# A minibinder against hexulose-6-phosphate synthase

The target is hexulose-6-phosphate synthase from Betaproteobacteria, possibly a single domain of it.

Target sequence: MSKRQKRLERFLAIPKDFRWDELVTVMEDLGFDLDQSGGGSHGHFVLRTDPDKVIATYRPHPNGIMYSVQIKETVKKLKELGVLK

The starting binder is a helical protein of 80 residues: QNELEVTEEELEDFRDMVSSMIKLEKYGISTLEEFREAILTDPEFREEVEELLEEIAEDQGETPNYQYMRSIFDRLLRAA

In silico complex, binder last:
């Protein structure tokens, strides 16, 4: 099983200790670029093939450990956009 | 000076966290001041934000990440 597939499986398990850097990598694997041009902890993942497909994101303080609710919401949005089944 | 005062940086951070999980446009929120006002005056928005914070605590416990955001939310309500 590839590193890419292992990262995706971990993300889909909604882990309680998922890091910001892991999220960015998974989303890049799925075809998104991170846009943080607005500053702060706020950003957007923008699908490279369709820039109208955007997912808002946030890097949690103080340690970049993602809220599991945020991972759940991201999975939901990926399904709504047709990126995941 | 004011122990209950939420700084602009804290308020922006809280709005950014909330906006990643709740569509702010549903509540007519586009500015930081509108976000603050909605917390104080829109009971439906306030309840959705509180439910979000409760789900975070239920899923992961009262981590430093949770405590930071919960403190901001509580201080906003007390300062009103």
């Amino acid at each position: 099983m590839s590193k890419r597939q292992k990262r995706l499986e971990r993300f889909l398990a909604i882990p309680k200790d998922f890091r910001w850097d892991e999220l960015v990598t998974v989303m890049e694997d799925l075809g998104f670029d991170l846009d943080q041009s607005g500053g702060g902890s706020h950003g957007h993942f923008v699908l490279r093939t369709d820039p109208d497909k955007v997912i808002a994101t946030y890097r949690p303080h103080p340690n970049g450990i993602m809220y599991s609710v945020q991972i759940k919401e991201t999975v939901k949005k990926l399904k709504e956009l047709g990126v995941l089944k | 000076q004011n122990e209950l005062e939420v700084t602009e940086e804290e308020l922006e951070d809280f709005r950014d966290m909330v906006s990643s999980m709740i569509k702010l446009e549903k509540y007519g929120i586009s500015t930081l001041e509108e976000f603050r006002e909605a917390i104080l005056t829109d009971p439906e928005f306030r309840e959705e934000v509180e439910e979000l914070l409760e789900e975070i605590a239920e899923d992961q416990g009262e981590t430093p990440n949770y405590q930071y955001m919960r403190s901001i939310f509580d201080r906003l309500l007390r300062a009103a």

The site on the target spans a strand (Ala56, Thr57), the loop that follows (Tyr58 to Tyr67) and a helix beginning at Ser68, with Lys16, Ser41 and His42 on neighbouring loops. All structures here are computer models, and the effects on binding are predicted from them rather than measured. Each trial alters the working design, the best binder so far, and is compared with it.

1. With N65W, the binder is predicted to grip the target far less well, and the change is dropped. Asn65, early in the binder's fourth helix, hydrogen-bonds to the target's Asn63 and His61 backbone and lies against its Tyr67. With tryptophan, no reliable bound arrangement emerges. The large indole probably cannot fit where the small amide meets this loop.

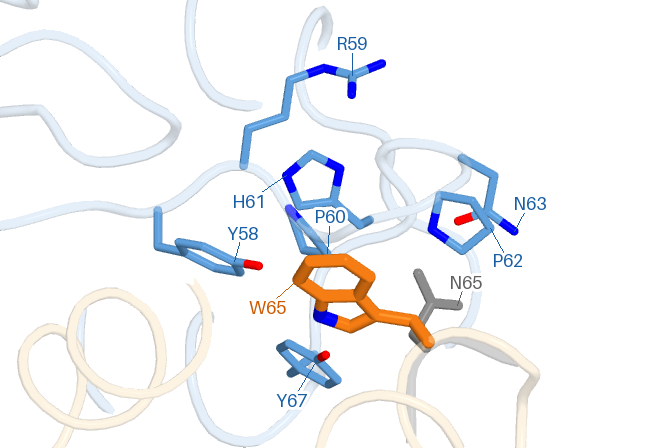
The N65W variant is overlaid on the starting pose near target Tyr58, His61, Asn63 and Tyr67, with the old side chain gray, the new one orange and target residues blue. Only one of the repeated predictions is pictured each time, with dashes for its possible hydrogen bonds; a bond that most other predictions lack is treated as absent in the text.

2. M21W and N65F likely make a much looser binder, and both are discarded. Met21, in the binder's first helix, originally rests against target Val69 and Gln70, but the variant cannot be placed with any certainty. Phenylalanine at 65 may repeat tryptophan's difficulty, although the added bulk at 21 could also be responsible.

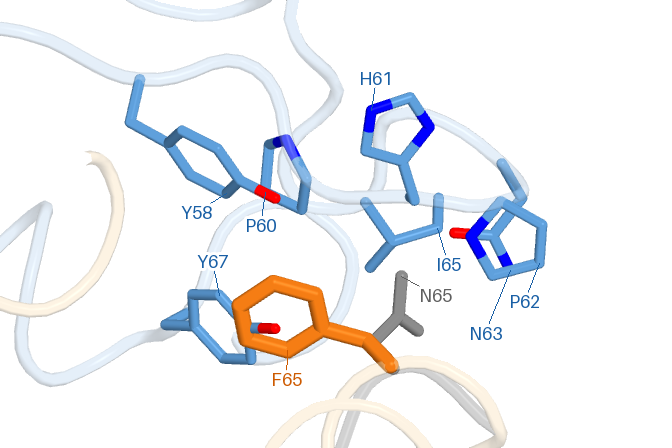
N65F is overlaid on the starting pose beside target His61, Asn63 and Tyr67.

3. With S20T in place, the binder is predicted to outperform the working design and replaces it. Like serine, threonine in the first helix touches target Thr57, and its backbone now also hydrogen-bonds to target Lys77. Binder Leu52 loses contact with target Val69. The extra methyl group plausibly seats the helix better against the strand while preserving a hydroxyl.

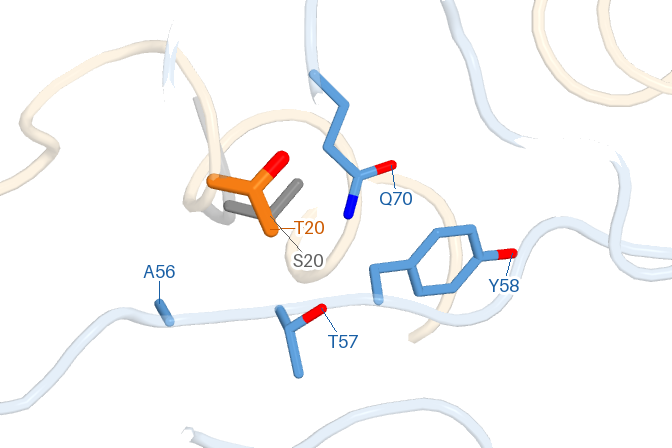
S20T is shown with target Ala56, Thr57, Tyr58 and Gln70.

4. D16N and P64E together produce tighter predicted binding, and both are carried forward. Binder Asn16 keeps aspartate's hydrogen bond to target His42 and its contact with target Tyr58. Glu64, in the binder's fourth helix, touches target Pro62 as proline did, and binder Leu52 regains target Val69. Such similar contacts do little to explain the gain, and neither change can be credited alone.

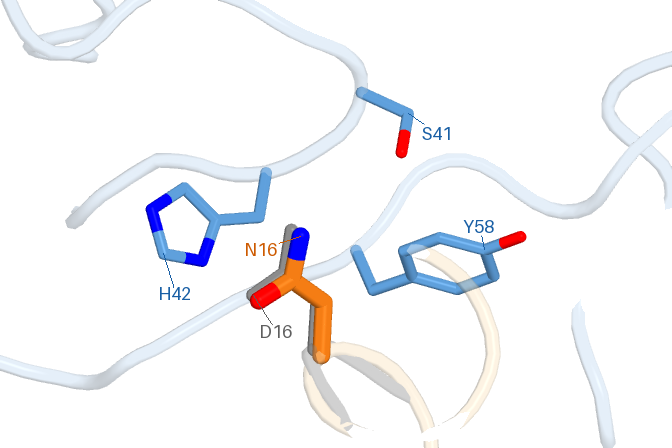
D16N is shown with target Ser41, His42 and Tyr58.

5. N16D and T20A may render the binder less potent at binding the target, so they are set aside. Binder Asp16 makes the same contacts as asparagine. Ala20 keeps the backbone bond to target Lys77 but exchanges target Thr57 for Gln70. Alanine may be too small to reach the strand well, though the restored charge at 16 could also contribute.

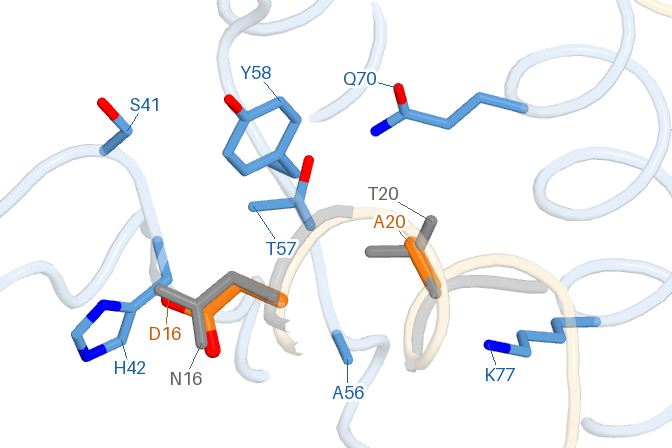
T20A and N16D are shown with target His42, Thr57, Tyr58, Gln70 and Lys77.

6. With M17F and N65D, the binder's modelled grip is about the same, and the working design stands. Phe17, in the binder's first helix, lies against target Tyr58 and Tyr67 as methionine does. Binder Asp65 gives up the bond to target Asn63 and keeps the one to the His61 backbone, while its side chain now hydrogen-bonds to both tyrosines. The tie could reflect neutral changes or opposing effects.

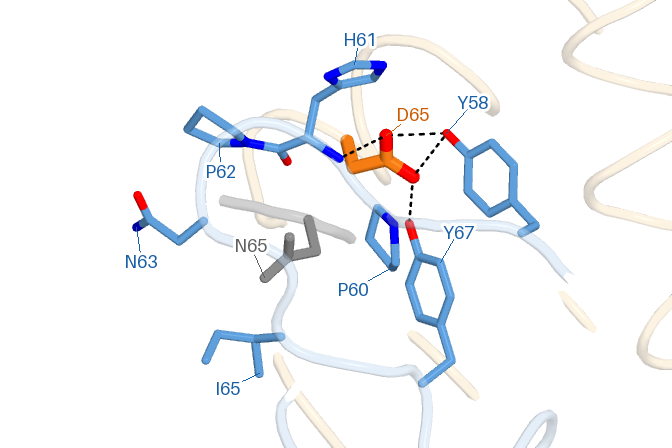
N65D is shown with target Tyr58, Pro60, His61, Asn63 and Tyr67.

7. N65D and M69N likely make a tighter binder, and this becomes the working design. Binder Asp65 again bonds to target Tyr58 and Tyr67 and nestles against Pro60 and His61. Further along the fourth helix, Asn69 replaces methionine's nonpolar contact with target Tyr58 by a hydrogen bond. As in trial 6, binder Thr20 gains target Ala56 and Gln70 and loses its bond to Lys77. Short polar groups appear to suit the tyrosine hydroxyls, but the benefit can be assigned only to the pair.

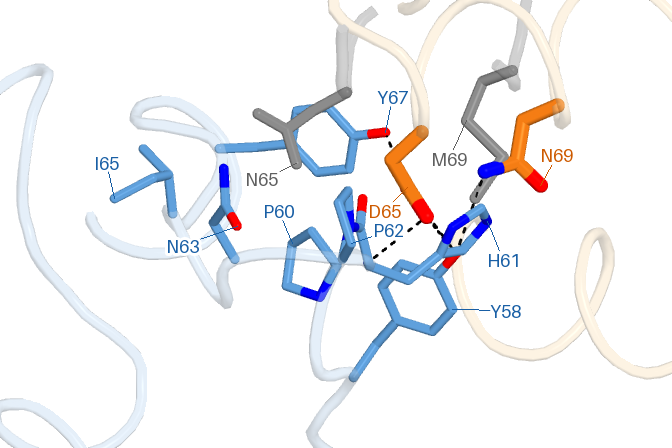
N65D and M69N are shown with target Tyr58, Pro60, His61 and Tyr67.

8. With I56V and Q60F in place, the binder is expected to underperform the working design, and neither is kept. Both lie in the binder's third helix. Val56 retains isoleucine's contact with target Tyr67 and adds Val69. Binder Gln60 hydrogen-bonds to the backbone of target Lys16, Met66 and Ser68, and to the Ser68 side chain. Phenylalanine covers the same area without those bonds, a possible source of the loss.

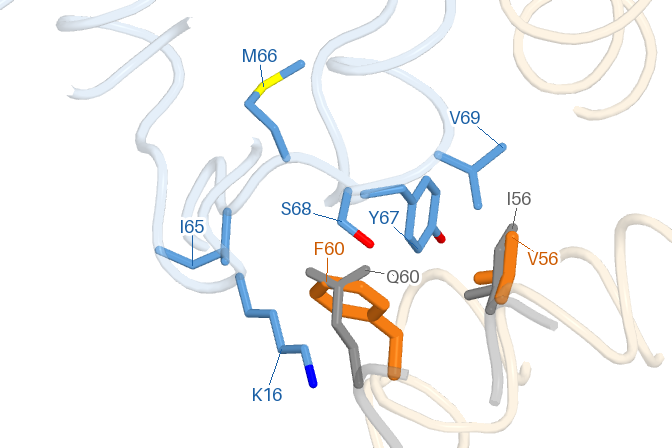
Q60F and I56V are shown with target Lys16, Met66, Tyr67, Ser68 and Val69.

9. Q60F and Y66F produce roughly equivalent predicted binding, leaving the working design as it is. Binder Phe60 again trades hydrogen bonds for nonpolar contact, while binder Asp59 gains a salt bridge to target Lys16. Position 66, in the fourth helix, bonds to target Tyr67 through its backbone, and that bond survives removal of the hydroxyl.

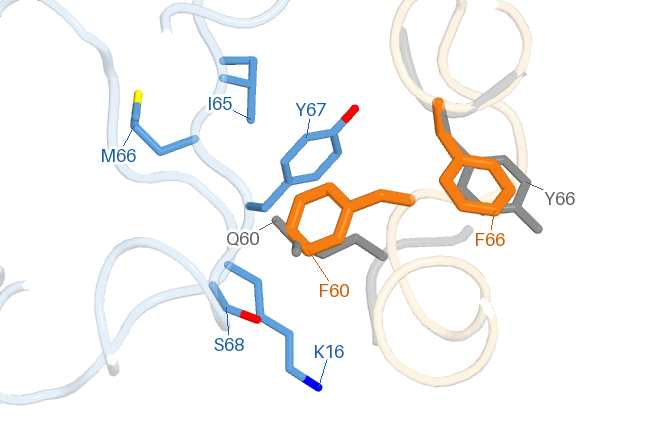
Q60F and Y66F are shown with target Lys16, Met66, Tyr67 and Ser68.

10. Q60F alone may render the binder far less potent, and it is not adopted. The ring now touches only target Lys16 and Tyr67, and binder Asp13, Met17 and Glu64 lose contacts, although the Asp59 salt bridge forms again. Glutamine's amide, which both donates and accepts hydrogen bonds, seems well suited to the target's exposed backbone. Yet those bonds are also missing in trials 8 and 9, and the contacts do not clearly explain why adding I56V softens the loss or adding Y66F erases it.

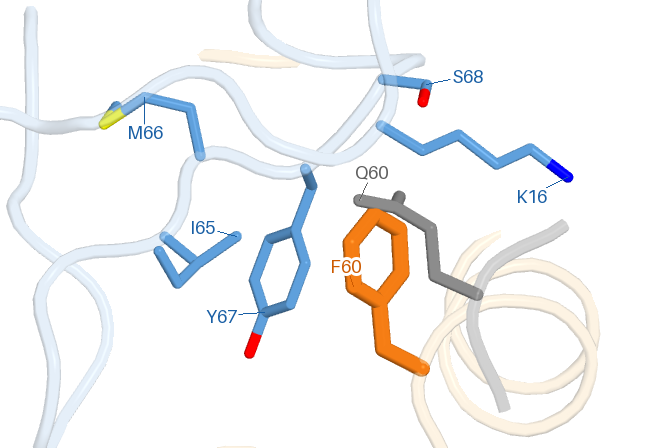
Q60F is shown with target Lys16, Met66, Tyr67 and Ser68.

11. With N16D and D65Q, the binder is predicted to grip much less firmly, and both are dropped. Binder Asp16 keeps the bond to target His42 and touches Tyr58, but lacks the bond Asn16 now makes to Ser41. Binder Gln65 bonds to the backbone of target Gly64 and Ile65, abandoning aspartate's bonds to the tyrosines and His61. The longer side chain may overshoot those partners, though position 16 may share the blame.

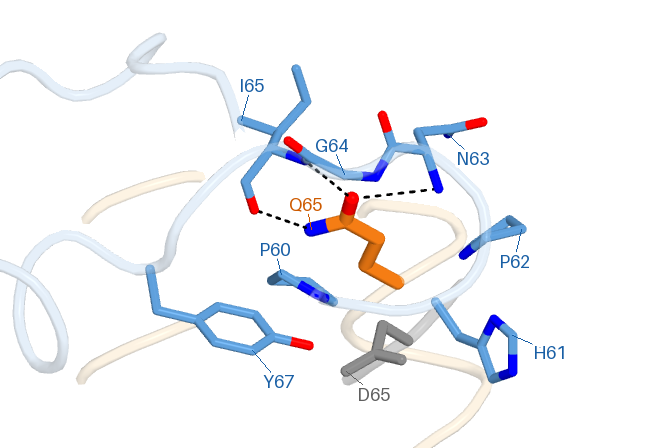
D65Q is shown with target Pro60, His61, Gly64, Ile65 and Tyr67.

12. E64L and D65W likely make a far looser binder, so the working design is retained. Binder Glu64 normally touches target Pro62 and Asp65 bonds to the tyrosines, but the variant yields no dependable model of the complex. Tryptophan at 65 does the same by itself in trial 1, so little can be inferred about leucine.

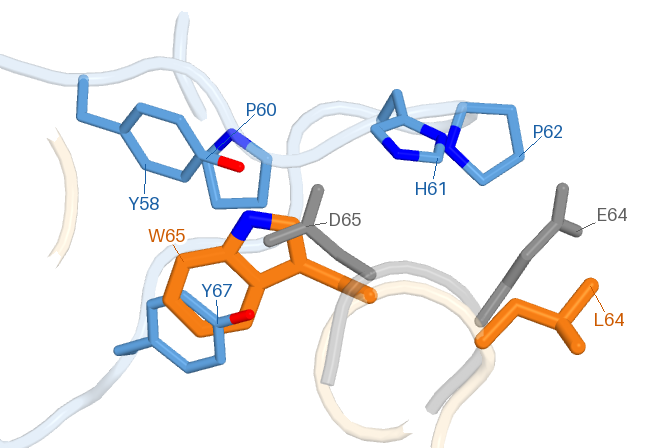
D65W and E64L are overlaid on the working design's pose near target Tyr58, His61, Pro62 and Tyr67.

13. With I56V and Y66F in place, the binder is predicted to fall well short of the working design, and both are discarded. Binder Val56 still meets target Tyr67, but Phe66 only grazes it and loses the backbone bond. Binder Gln60 also loses its contact with target Lys16 and its bond to the Ser68 side chain. These conservative changes may unsettle their neighbours, and Y66F is evidently no general remedy.

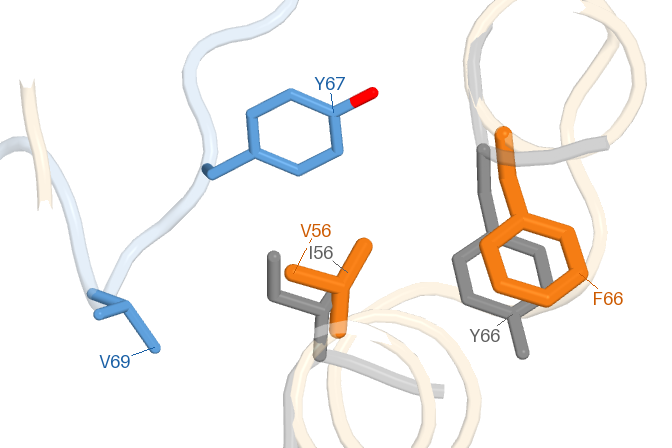
I56V and Y66F are shown with target Tyr67 and Val69.

14. I56V and G61E produce much weaker computed binding and are not carried forward. Binder Val56 keeps target Tyr67, while position 61, in a binder loop, makes no lasting contact before or after. Binder Thr20 loses target Ala56 and Gln70, and Met21 loses Tyr67. The effect may be indirect, since glycine permits backbone angles that glutamate disfavours, but the shorter side chain at 56 could also matter.

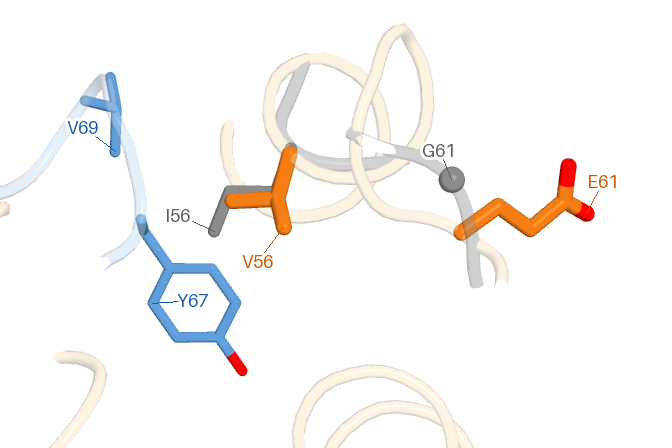
I56V and G61E are shown with target Tyr67 and Val69.

15. Q60M and D65E may render the binder much less potent, and neither is kept. Binder Met60 touches target Lys16, Tyr67 and Ser68 without glutamine's hydrogen bonds. Glu65 bonds to the target backbone from Asn63 to Ile65, losing Tyr58 and holding Tyr67 only through its own backbone and by contact. Its resemblance to Gln65 suggests that length matters here even when charge is preserved, though neither is tested alone.

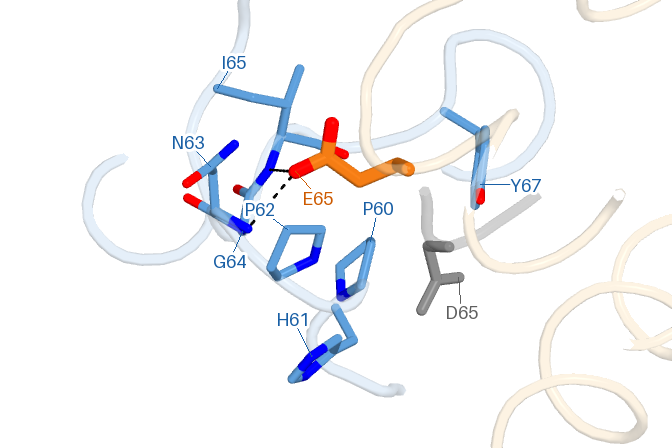
D65E is shown with target Pro60, His61, Asn63, Gly64, Ile65 and Tyr67.

16. With D59S, the binder's predicted grip is far weaker, and the change is dropped. Asp59, in the binder's third helix, only brushes target Lys16, Ser68 and Val69, whereas serine makes a backbone bond to Lys16. Elsewhere, binder Glu55 loses its salt bridge to target Lys72, and Asp65 its bond to Tyr58. The local contacts do not explain so large a loss, but negative charge near the target's lysines may help position the helix.

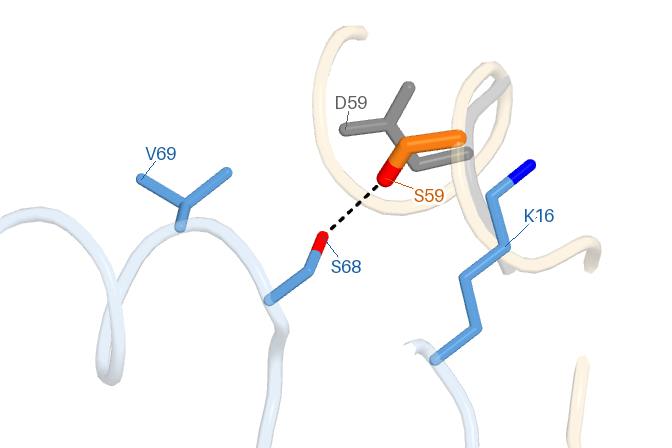
D59S is shown with target Lys16, Ser68 and Val69.

17. S19Y and E55N likely make a looser binder and are set aside. Tyr19, in the binder's first helix, rests against target Ala56, which serine scarcely reaches. In the third helix, Asn55 loses glutamate's contact with target Val69 and its salt bridge to Lys72. The shorter, uncharged side chain plausibly costs more than any benefit from the ring, though the effects are not separated.

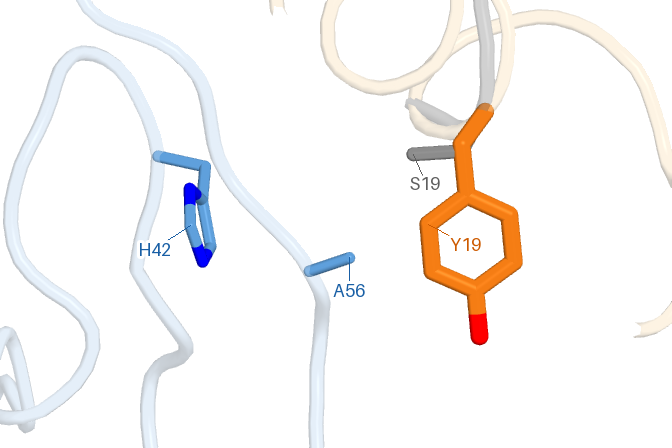
S19Y is shown with target His42 and Ala56.

18. With S19A and Q60L in place, the binder is predicted to underperform the working design by a wide margin, and neither is adopted. Binder Ala19, like serine, has little contact with the target. Leu60 touches target Ile65 and Tyr67 but makes none of glutamine's hydrogen bonds, and binder Glu55 loses its salt bridge to target Lys72. Position 60 is the likelier cause, although it is not isolated.

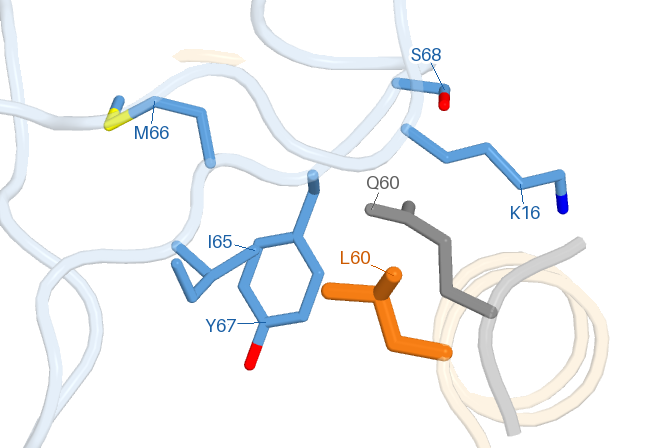
Q60L is shown with target Lys16, Ile65, Met66, Tyr67 and Ser68.

The best design overall comes from trial 7 and carries D16N, S20T, P64E, N65D and M69N. It is predicted to bind far better than the starting design, and its interface is modelled with confidence.

Final sequence: QNELEVTEEELEDFRNMVSTMIKLEKYGISTLEEFREAILTDPEFREEVEELLEEIAEDQGETEDYQYNRSIFDRLLRAA

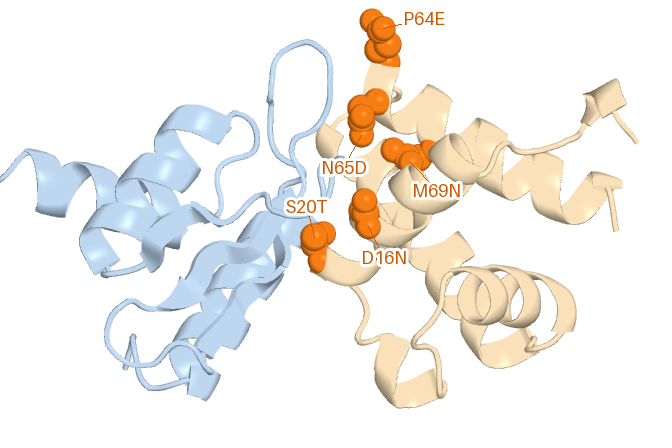
The final complex is shown with the target pale blue, the binder pale orange and the side chains that differ from the start as orange spheres.

The predictions favor a binder that surrounds target Tyr58 and Tyr67 with well-placed polar groups. Binder position 65 needs a short polar side chain, best represented by aspartate paired with Asn69. Glutamine is preferred at binder position 60, where it bonds to the backbone of target Lys16, Met66 and Ser68. In the first helix, the models favor Thr20 against the target's strand, and Asn16, gained together with Glu64, beside target Ser41 and His42. Binder Met17, Met21, Leu52 and Ile56 supply nonpolar contact around target Tyr67 and Val69, while acidic Glu55 and Asp59 appear worth keeping near the target's lysines.

The predictions discourage aromatic or longer side chains at binder position 65, serine at 59 and hydrophobic replacements at 60, with Q60F plus Y66F the only such variant to hold level. Valine at 56 also appears only in designs predicted to bind less well, though never as the sole change.